# Shaping a minibinder for a Sulfolobaceae heme-binding protein

A phenylalanine sits in a surface loop of our target, a heme-binding protein from Sulfolobaceae, offering its greasy ring to any passing partner. Around it lie more hydrophobic side chains and a loop bearing two glutamates. Our 63-residue minibinder faces this site with two helices. Every structure and effect on binding here comes from computation, not experiment.

Target sequence: MINIQRLGLDEAKILIEGAELKAKDLNINVSIAVVDEEGYLIAFHRMDNARIISVETSINKAFTASVSMRPTRIYSDIAQPGKPAYGIQNMFNGRFTTLKGGLPIEIDGKVVGAIGVGGALSADQDEEIAKAGLEYLKRVLGFNVNIDI

Starting binder: MRDPRREGMRVLFQLIFDYIEENEVSDEDRAAAFQFANENPDKSEAEVRRRFAALLRELEARR

This is the structural model for those sequences.
Amino acid sequence: MINIQRLGLDEAKILIEGAELKAKDLNINVSIAVVDEEGYLIAFHRMDNARIISVETSINKAFTASVSMRPTRIYSDIAQPGKPAYGIQNMFNGRFTTLKGGLPIEIDGKVVGAIGVGGALSADQDEEIAKAGLEYLKRVLGFNVNIDI
Amino acid sequence: MRDPRREGMRVLFQLIFDYIEENEVSDEDRAAAFQFANENPDKSEAEVRRRFAALLRELEARR
């Protein structure tokens, strides 16, 4: 039997709870998506009054961070016009986003999924809210979650 | 159950980032690596590894 750690619905709910607590502290309404290690949606919350565009952007941020195993902020720099990864935003029928706010969920050195947040006042705040979800998961369950990302 | 296309995608990005983060890579070679991603989004892990190895041989030959 292989002992494979996989992100479940319970963990996804805790991630979303942590992100929502941070969004409330910032007085911001967001959408929060959690996907598994293959980029498939596990859980999604849209806070009341979150901008409608945040639904798709949060999901795309989670997808991108999961399949690339990197924070989406990397692409906000390297995918600018004239930079080496320009055009990557066309991958996967436009699902690959170059917007900040997607973070891989790395537990015990393995990326098991990702969290994506959209709808804050800036993409930096989206990422801050996503990171709060990771910190909350680590605090609540004691998992070795990588928060130095 | 794993989706073979998603495994290929994860391997693809792992190979690209290993290459550009573990080496001093020119802007031209970085662009070639990311273009590889654009050209191979739905390949299996085995096909991705084979094609990336071929890309690396081509890039090495140009140095």

That phenylalanine is the target's F92. Each variant below is compared with the parent sequence, the best design so far, and its edits carry forward only if it ranks higher.

## 1. R6M + F34V

The binder receives R6M + F34V, and predicted binding is essentially unchanged. In the binder's opening loop, M6 gives up a hydrogen bond to the backbone of target E38 but reaches V67. On helix 2, V34 trades target I78, P84, A85 and I88 for N90 and M91. The binder shifts, and new packing may offset the losses.

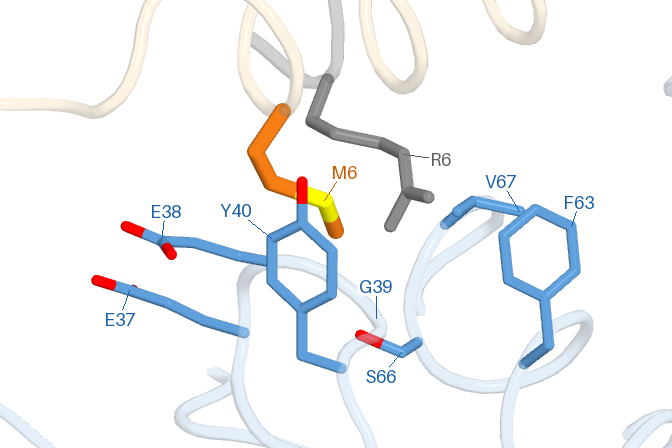
R6M, with the old side chain gray, the new one orange, and target residues including E37, E38 and V67 blue. These views use one predicted model apiece and draw its polar contacts as dashes; the text follows the consensus of the predictions, so the two can differ.

## 2. R10L + F17S

With R10L + F17S, the binder is predicted to bind far worse. On the parent's helix 1, R10 hydrogen-bonds to the target backbone at E37, S66 and V111, while F17 rests against target R70 and Y75. Leucine cannot make those bonds, but the variant has no reliable modelled position, so the cause is uncertain.

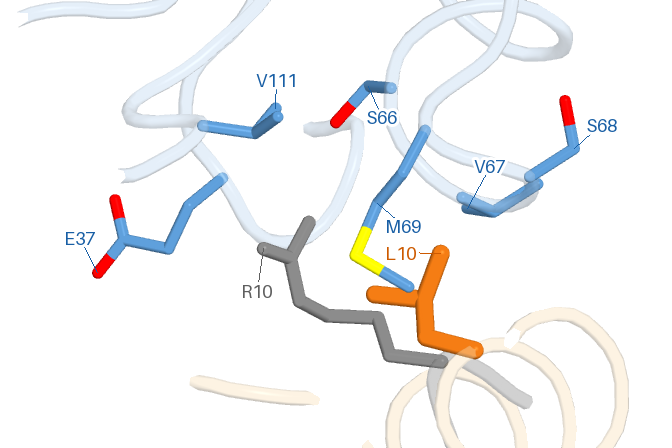
R10L laid onto the parent's pose, near target E37, S66 and V111.

## 3. F17V

The outcome of F17V is a predicted gain in binding. Valine loses the ring's contacts with target R70 and Y75 and finds no lasting partner. The binder resettles, shedding hydrogen bonds from its opening loop while its R10 gains contacts with target S66, V67 and V111. Removing bulk may let helix 1 sit better. This variant becomes the parent sequence.

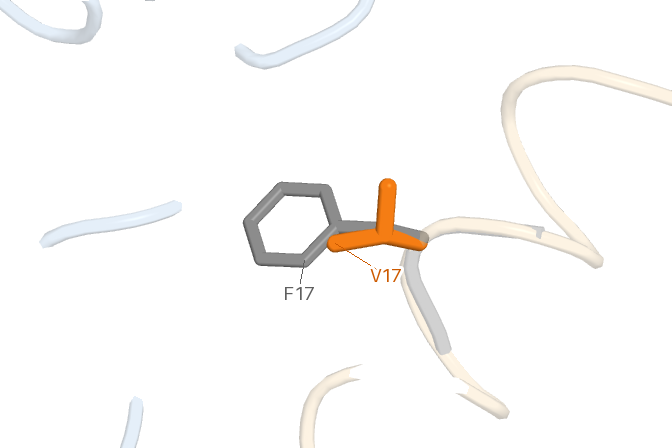
F17V, with the old binder laid onto the new pose and no target residue close enough to draw.

## 4. R10E + F34I

The next edits are R10E + F34I, and predicted binding declines steeply. No dependable complex emerges. Glutamate cannot donate arginine's hydrogen bonds and would bring negative charge near target E37, while isoleucine replaces a ring lying against target A85, G87, I88 and M91. Either edit could be responsible.

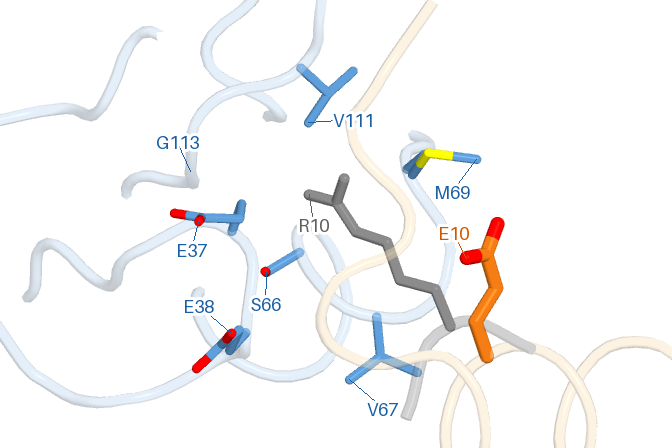
R10E beside target E37, E38, S66 and V111.

## 5. R10V

As for R10V, the binder is expected to bind worse. Valine keeps only the contact with target M69, losing the hydrogen bonds to E37, S66 and V111. This single edit shows that position 10 matters in the model, probably because a short side chain cannot reach across this patch.

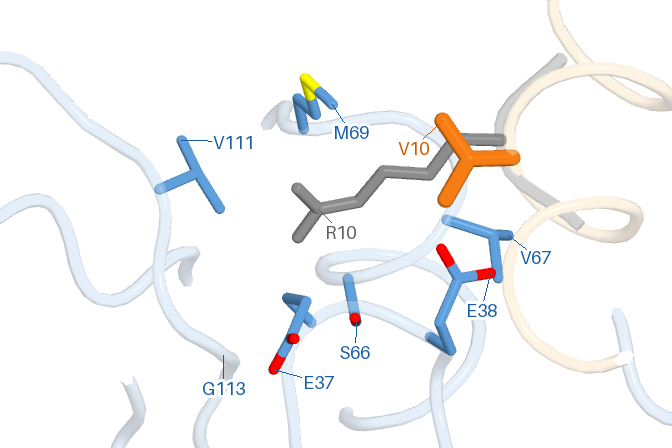
R10V among target E37, S66, M69 and V111.

## 6. D3F + N38L

D3F + N38L brings a large loss of computed binding. In the parent, loop residue D3 forms a salt bridge with the target's R6, and N38 on helix 2 hydrogen-bonds to the target backbone at N90, F92 and N93. Neither hydrophobic side chain can do these jobs, though the variant's placement is too uncertain to show what happens instead.

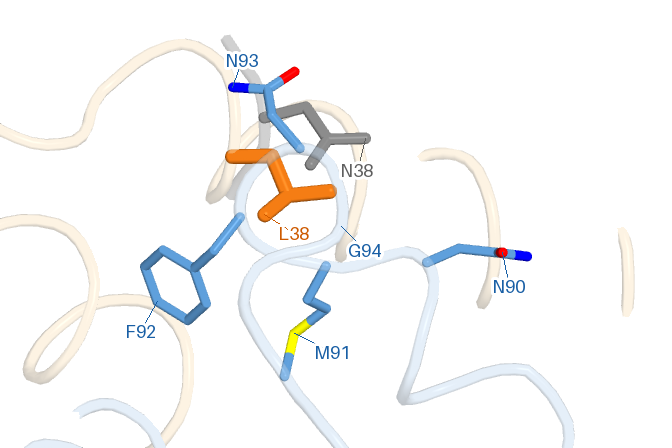
N38L laid onto the parent's pose, near target N90, F92 and N93.

## 7. R6Y + I20H

The binder takes on R6Y + I20H, and predicted binding declines. The parent's R6 pairs with target E38, while I20 on helix 1 only grazes target P84. Losing the salt bridge is a plausible cost, but there is no trustworthy structure, and the edits cannot be separated.

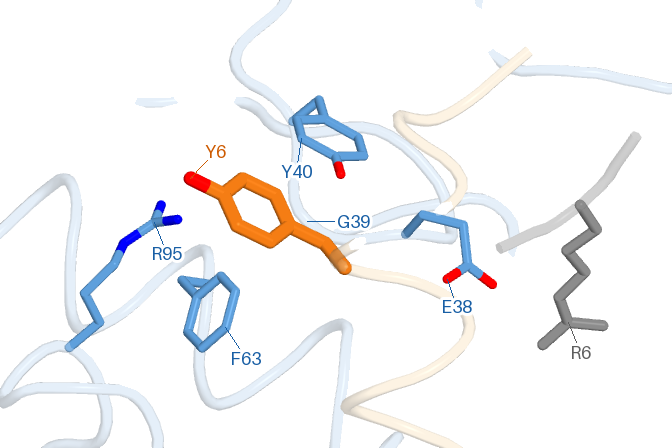
R6Y laid onto the parent's pose, near target E38, Y40 and R95.

## 8. F13Y

With F13Y, the binder is predicted to bind about as well as before. This helix 1 ring stays nestled among target V67, S68, M91, F92 and F96. Its new hydroxyl bonds to target Y75, while binder R10 loses a bond to target S66, perhaps an even trade.

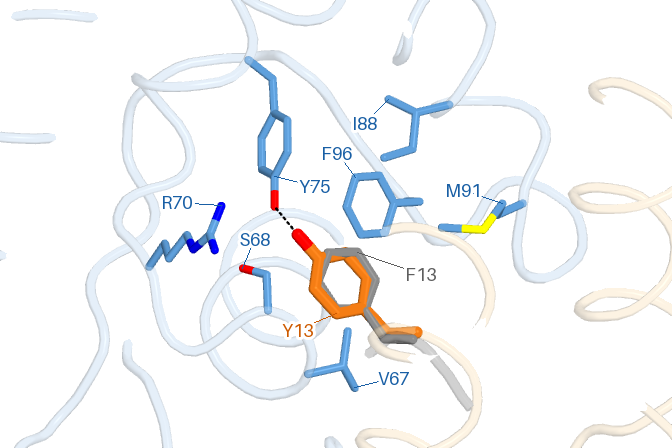
F13Y among target V67, Y75, M91 and F96.

## 9. E7R + P41Q

The outcome of E7R + P41Q is a gain in modelled binding. In the loop after helix 2, where proline had no stable contact, Q41 leans on target F92 and hydrogen-bonds to N93 and R95. Binder R7 only brushes target E38 and Y40, though its positive charge may suit that acidic loop. The credit cannot be divided, and both edits carry forward.

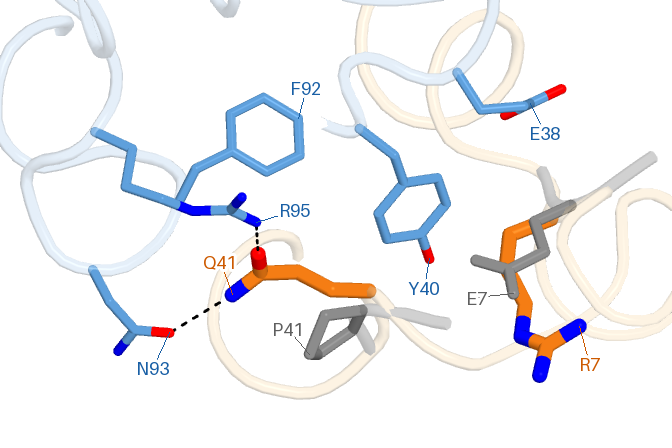
P41Q and E7R with target E38, Y40, F92, N93 and R95.

## 10. E21I + F34Y

The edits E21I + F34Y are made, and predicted binding improves. Y34 keeps the ring's packing against target G87, I88 and M91 and adds hydrogen bonds to the backbone of A85 and Y86. On helix 1, position 21 goes from no lasting contact to skimming target P84. The contacts point toward tyrosine, but neither edit is tested alone. Both join the parent sequence.

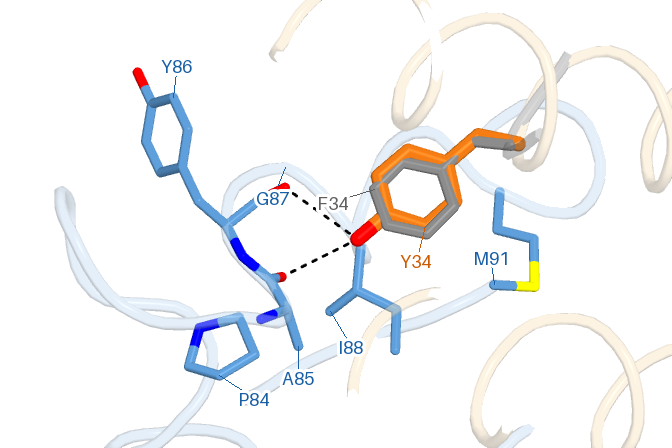
F34Y against target A85, Y86, I88 and M91.

## 11. F13D + Y34A

As for F13D + Y34A, the binder ends up far worse in predicted binding, with no convincing placement. Aspartate would put a charge among target V67, M91, F92 and F96, and alanine lacks tyrosine's reach toward target A85 through I88. Each helix probably loses an anchor.

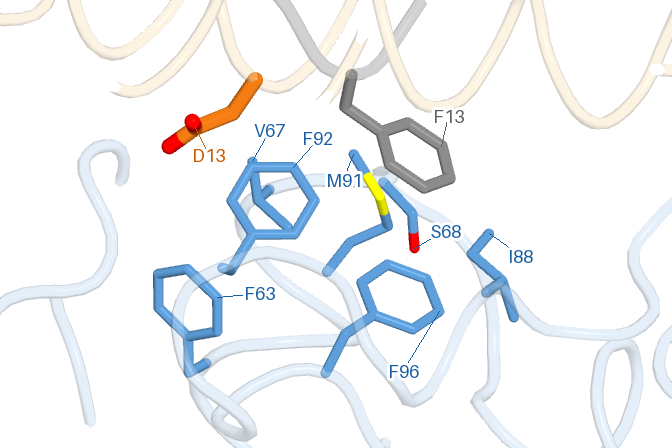
F13D among target V67, M91, F92 and F96.

## 12. N38L

N38L alone causes a large loss of predicted binding. Leucine still touches the target, at M91 and N93, but asparagine's hydrogen bonds to the backbone of F92 and N93 disappear. Since the two side chains are similar in size, the polar amide seems to be what counts.

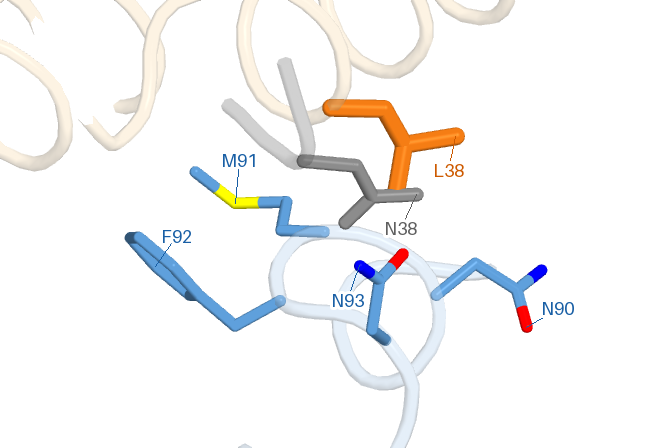
N38L beside target N90, M91, F92 and N93.

## 13. M9L

The binder receives M9L, and computed binding improves. On helix 1, leucine touches the same target residues as methionine: F63, V67 and F92. Binder R6 gains a contact with target E38, but the contacts otherwise leave the result unexplained. A less flexible side chain may be easier to hold in place. L9 carries forward.

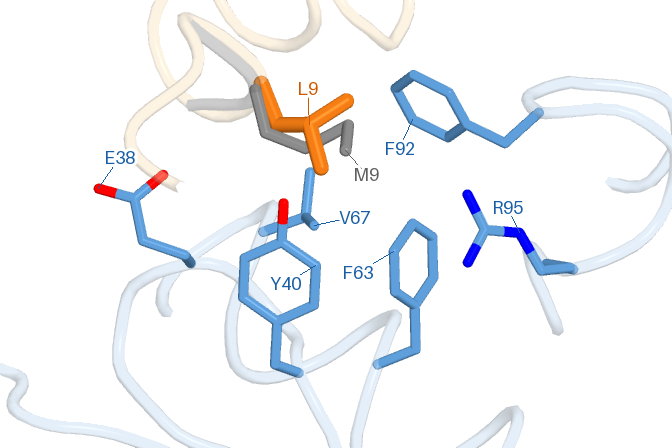
M9L beside target F63, V67 and F92.

## 14. I21M

With I21M, the binder is expected to bind about as well as before. Isoleucine hardly reaches target I78 and P84, whereas methionine settles against P84. Closer packing at this edge apparently adds little.

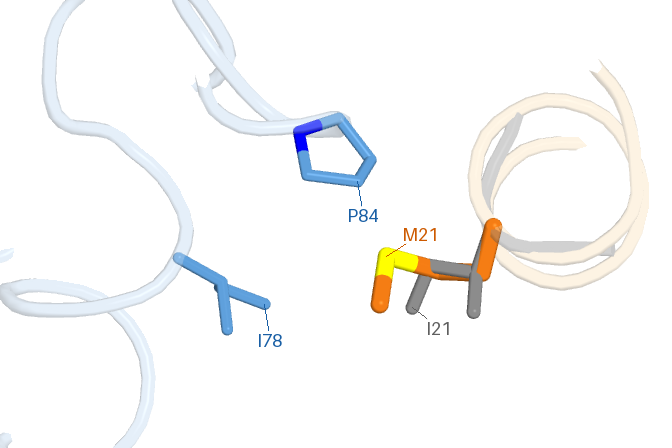
I21M near target I78 and P84.

## 15. I20W + Y34M

The outcome of I20W + Y34M is a predicted loss of binding. Tryptophan extends position 20's packing from target A85 to I88 and M91. M34 lies against target N90 and M91, without tyrosine's bonds to the backbone of A85, Y86 and I88. The added packing may be too little to replace them.

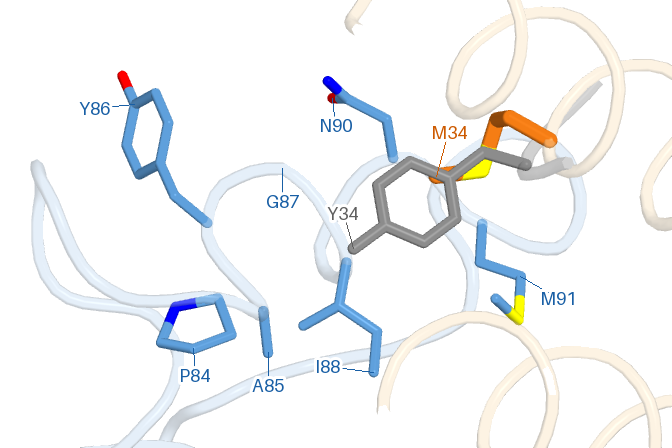
Y34M with target A85, Y86, I88, N90 and M91.

## 16. R6K

The edit R6K is made, with no real change in predicted binding. Arginine forms salt bridges with target E37 and E38, and lysine keeps the one to E38. That pairing appears to be enough.

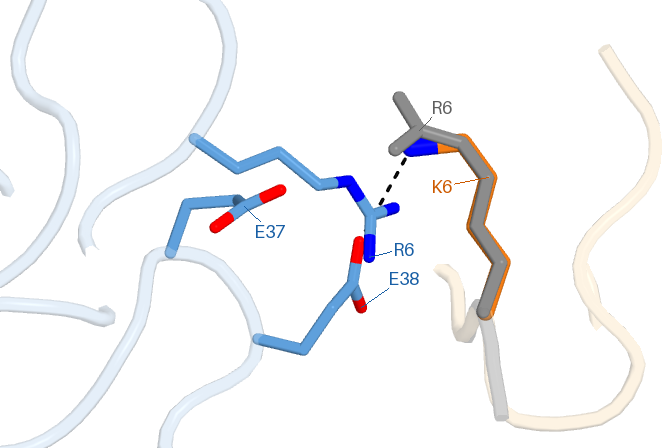
Binder edit R6K near the target's R6, E37 and E38.

## 17. R7V + R10Y

As for R7V + R10Y, modelled binding stays about the same. V7 lets go of target E38 and Y40. Y10 loses arginine's hydrogen bonds but still covers target V67 and M69. A large ring may fill space that valine at position 10 cannot, and binder N38 gains a bond to target N90, yet the contacts don't fully explain this tolerance.

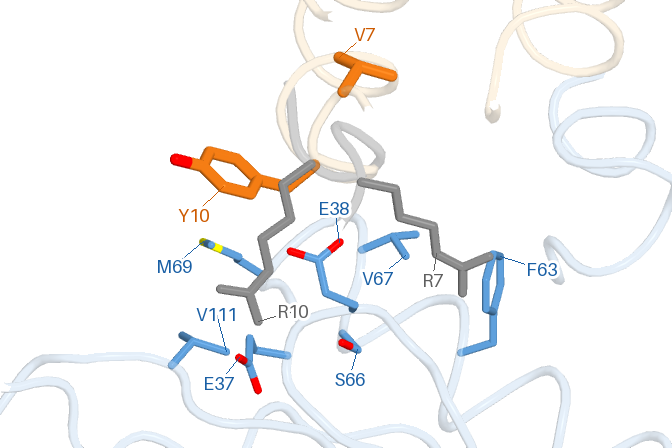
R10Y and R7V with target E37, E38, V67 and M69.

## 18. L9W

L9W brings a large loss of predicted binding. Tryptophan keeps target F63 and F92, leaves V67, and spreads onto E38, G39, Y40 and R95. Meanwhile binder R7 loses a hydrogen bond to target E38, and binder A37 loses target F92. The ring touches more residues but is probably too bulky to fit well.

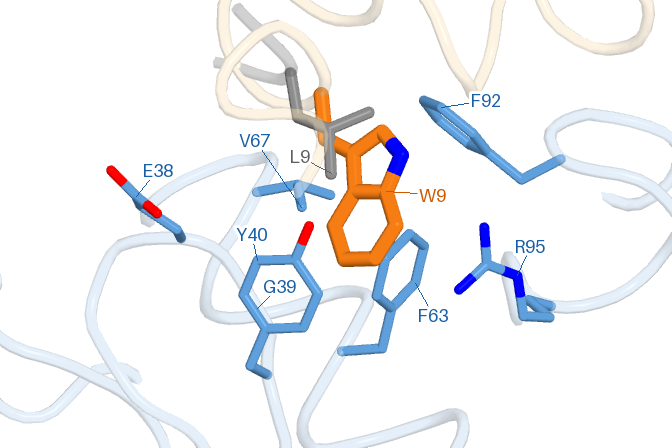
L9W among target E38, Y40, F63, F92 and R95.

## 19. Y34T

The binder takes on Y34T, and predicted binding falls sharply. Threonine touches target N90 and M91, giving up tyrosine's packing and hydrogen bonds along A85 through I88. It is probably too short to span that stretch. The similarly sized valine is tolerated in variant 1, but there it accompanies R6M and replaces a phenylalanine with no such bonds to lose.

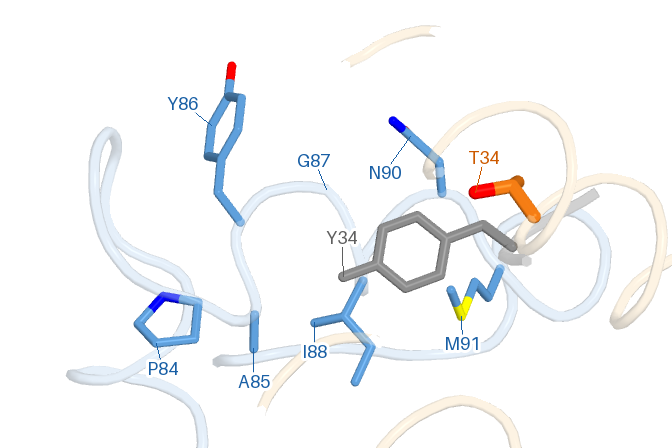
Y34T with target A85, Y86, I88, N90 and M91.

## What this target wants

The best design is variant 13, which carries E7R + M9L + F17V + E21I + F34Y + P41Q and is predicted to bind far better than the start, with a confidently modelled interface.

Final binder: MRDPRRRGLRVLFQLIVDYIIENEVSDEDRAAAYQFANENQDKSEAEVRRRFAALLRELEARR

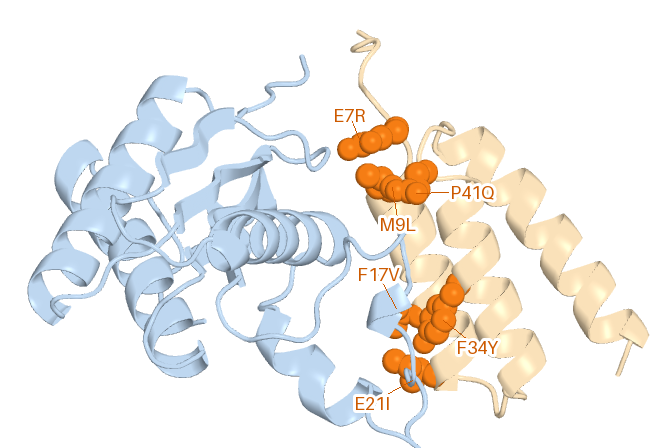
The final complex, with the target pale blue, the binder pale orange and side chains that differ from the start as orange spheres.

On the binder's helix 1, the predictions favor leucine at 9 and an aromatic ring at 13, both against the target's hydrophobic patch around V67 and F92. Position 10 suits a large side chain: arginine bonds to the target backbone, though tyrosine is tolerated alongside R7V. At 17, valine beats phenylalanine despite making no lasting contact.

On helix 2, they favor side chains that hydrogen-bond to the target's backbone, namely tyrosine at 34 and asparagine at 38. In the binder's loops, the best design has positive residues at 6 and 7 near target E38 and glutamine at 41 near target F92 and R95, though their individual contributions are less certain.

The predictions argue against tryptophan at binder position 9, valine at 10, threonine at 34, leucine at 38, and removing the rings at 13 and 34 together. Across this site, they reward a good fit and well-placed hydrogen bonds more than extra contacts.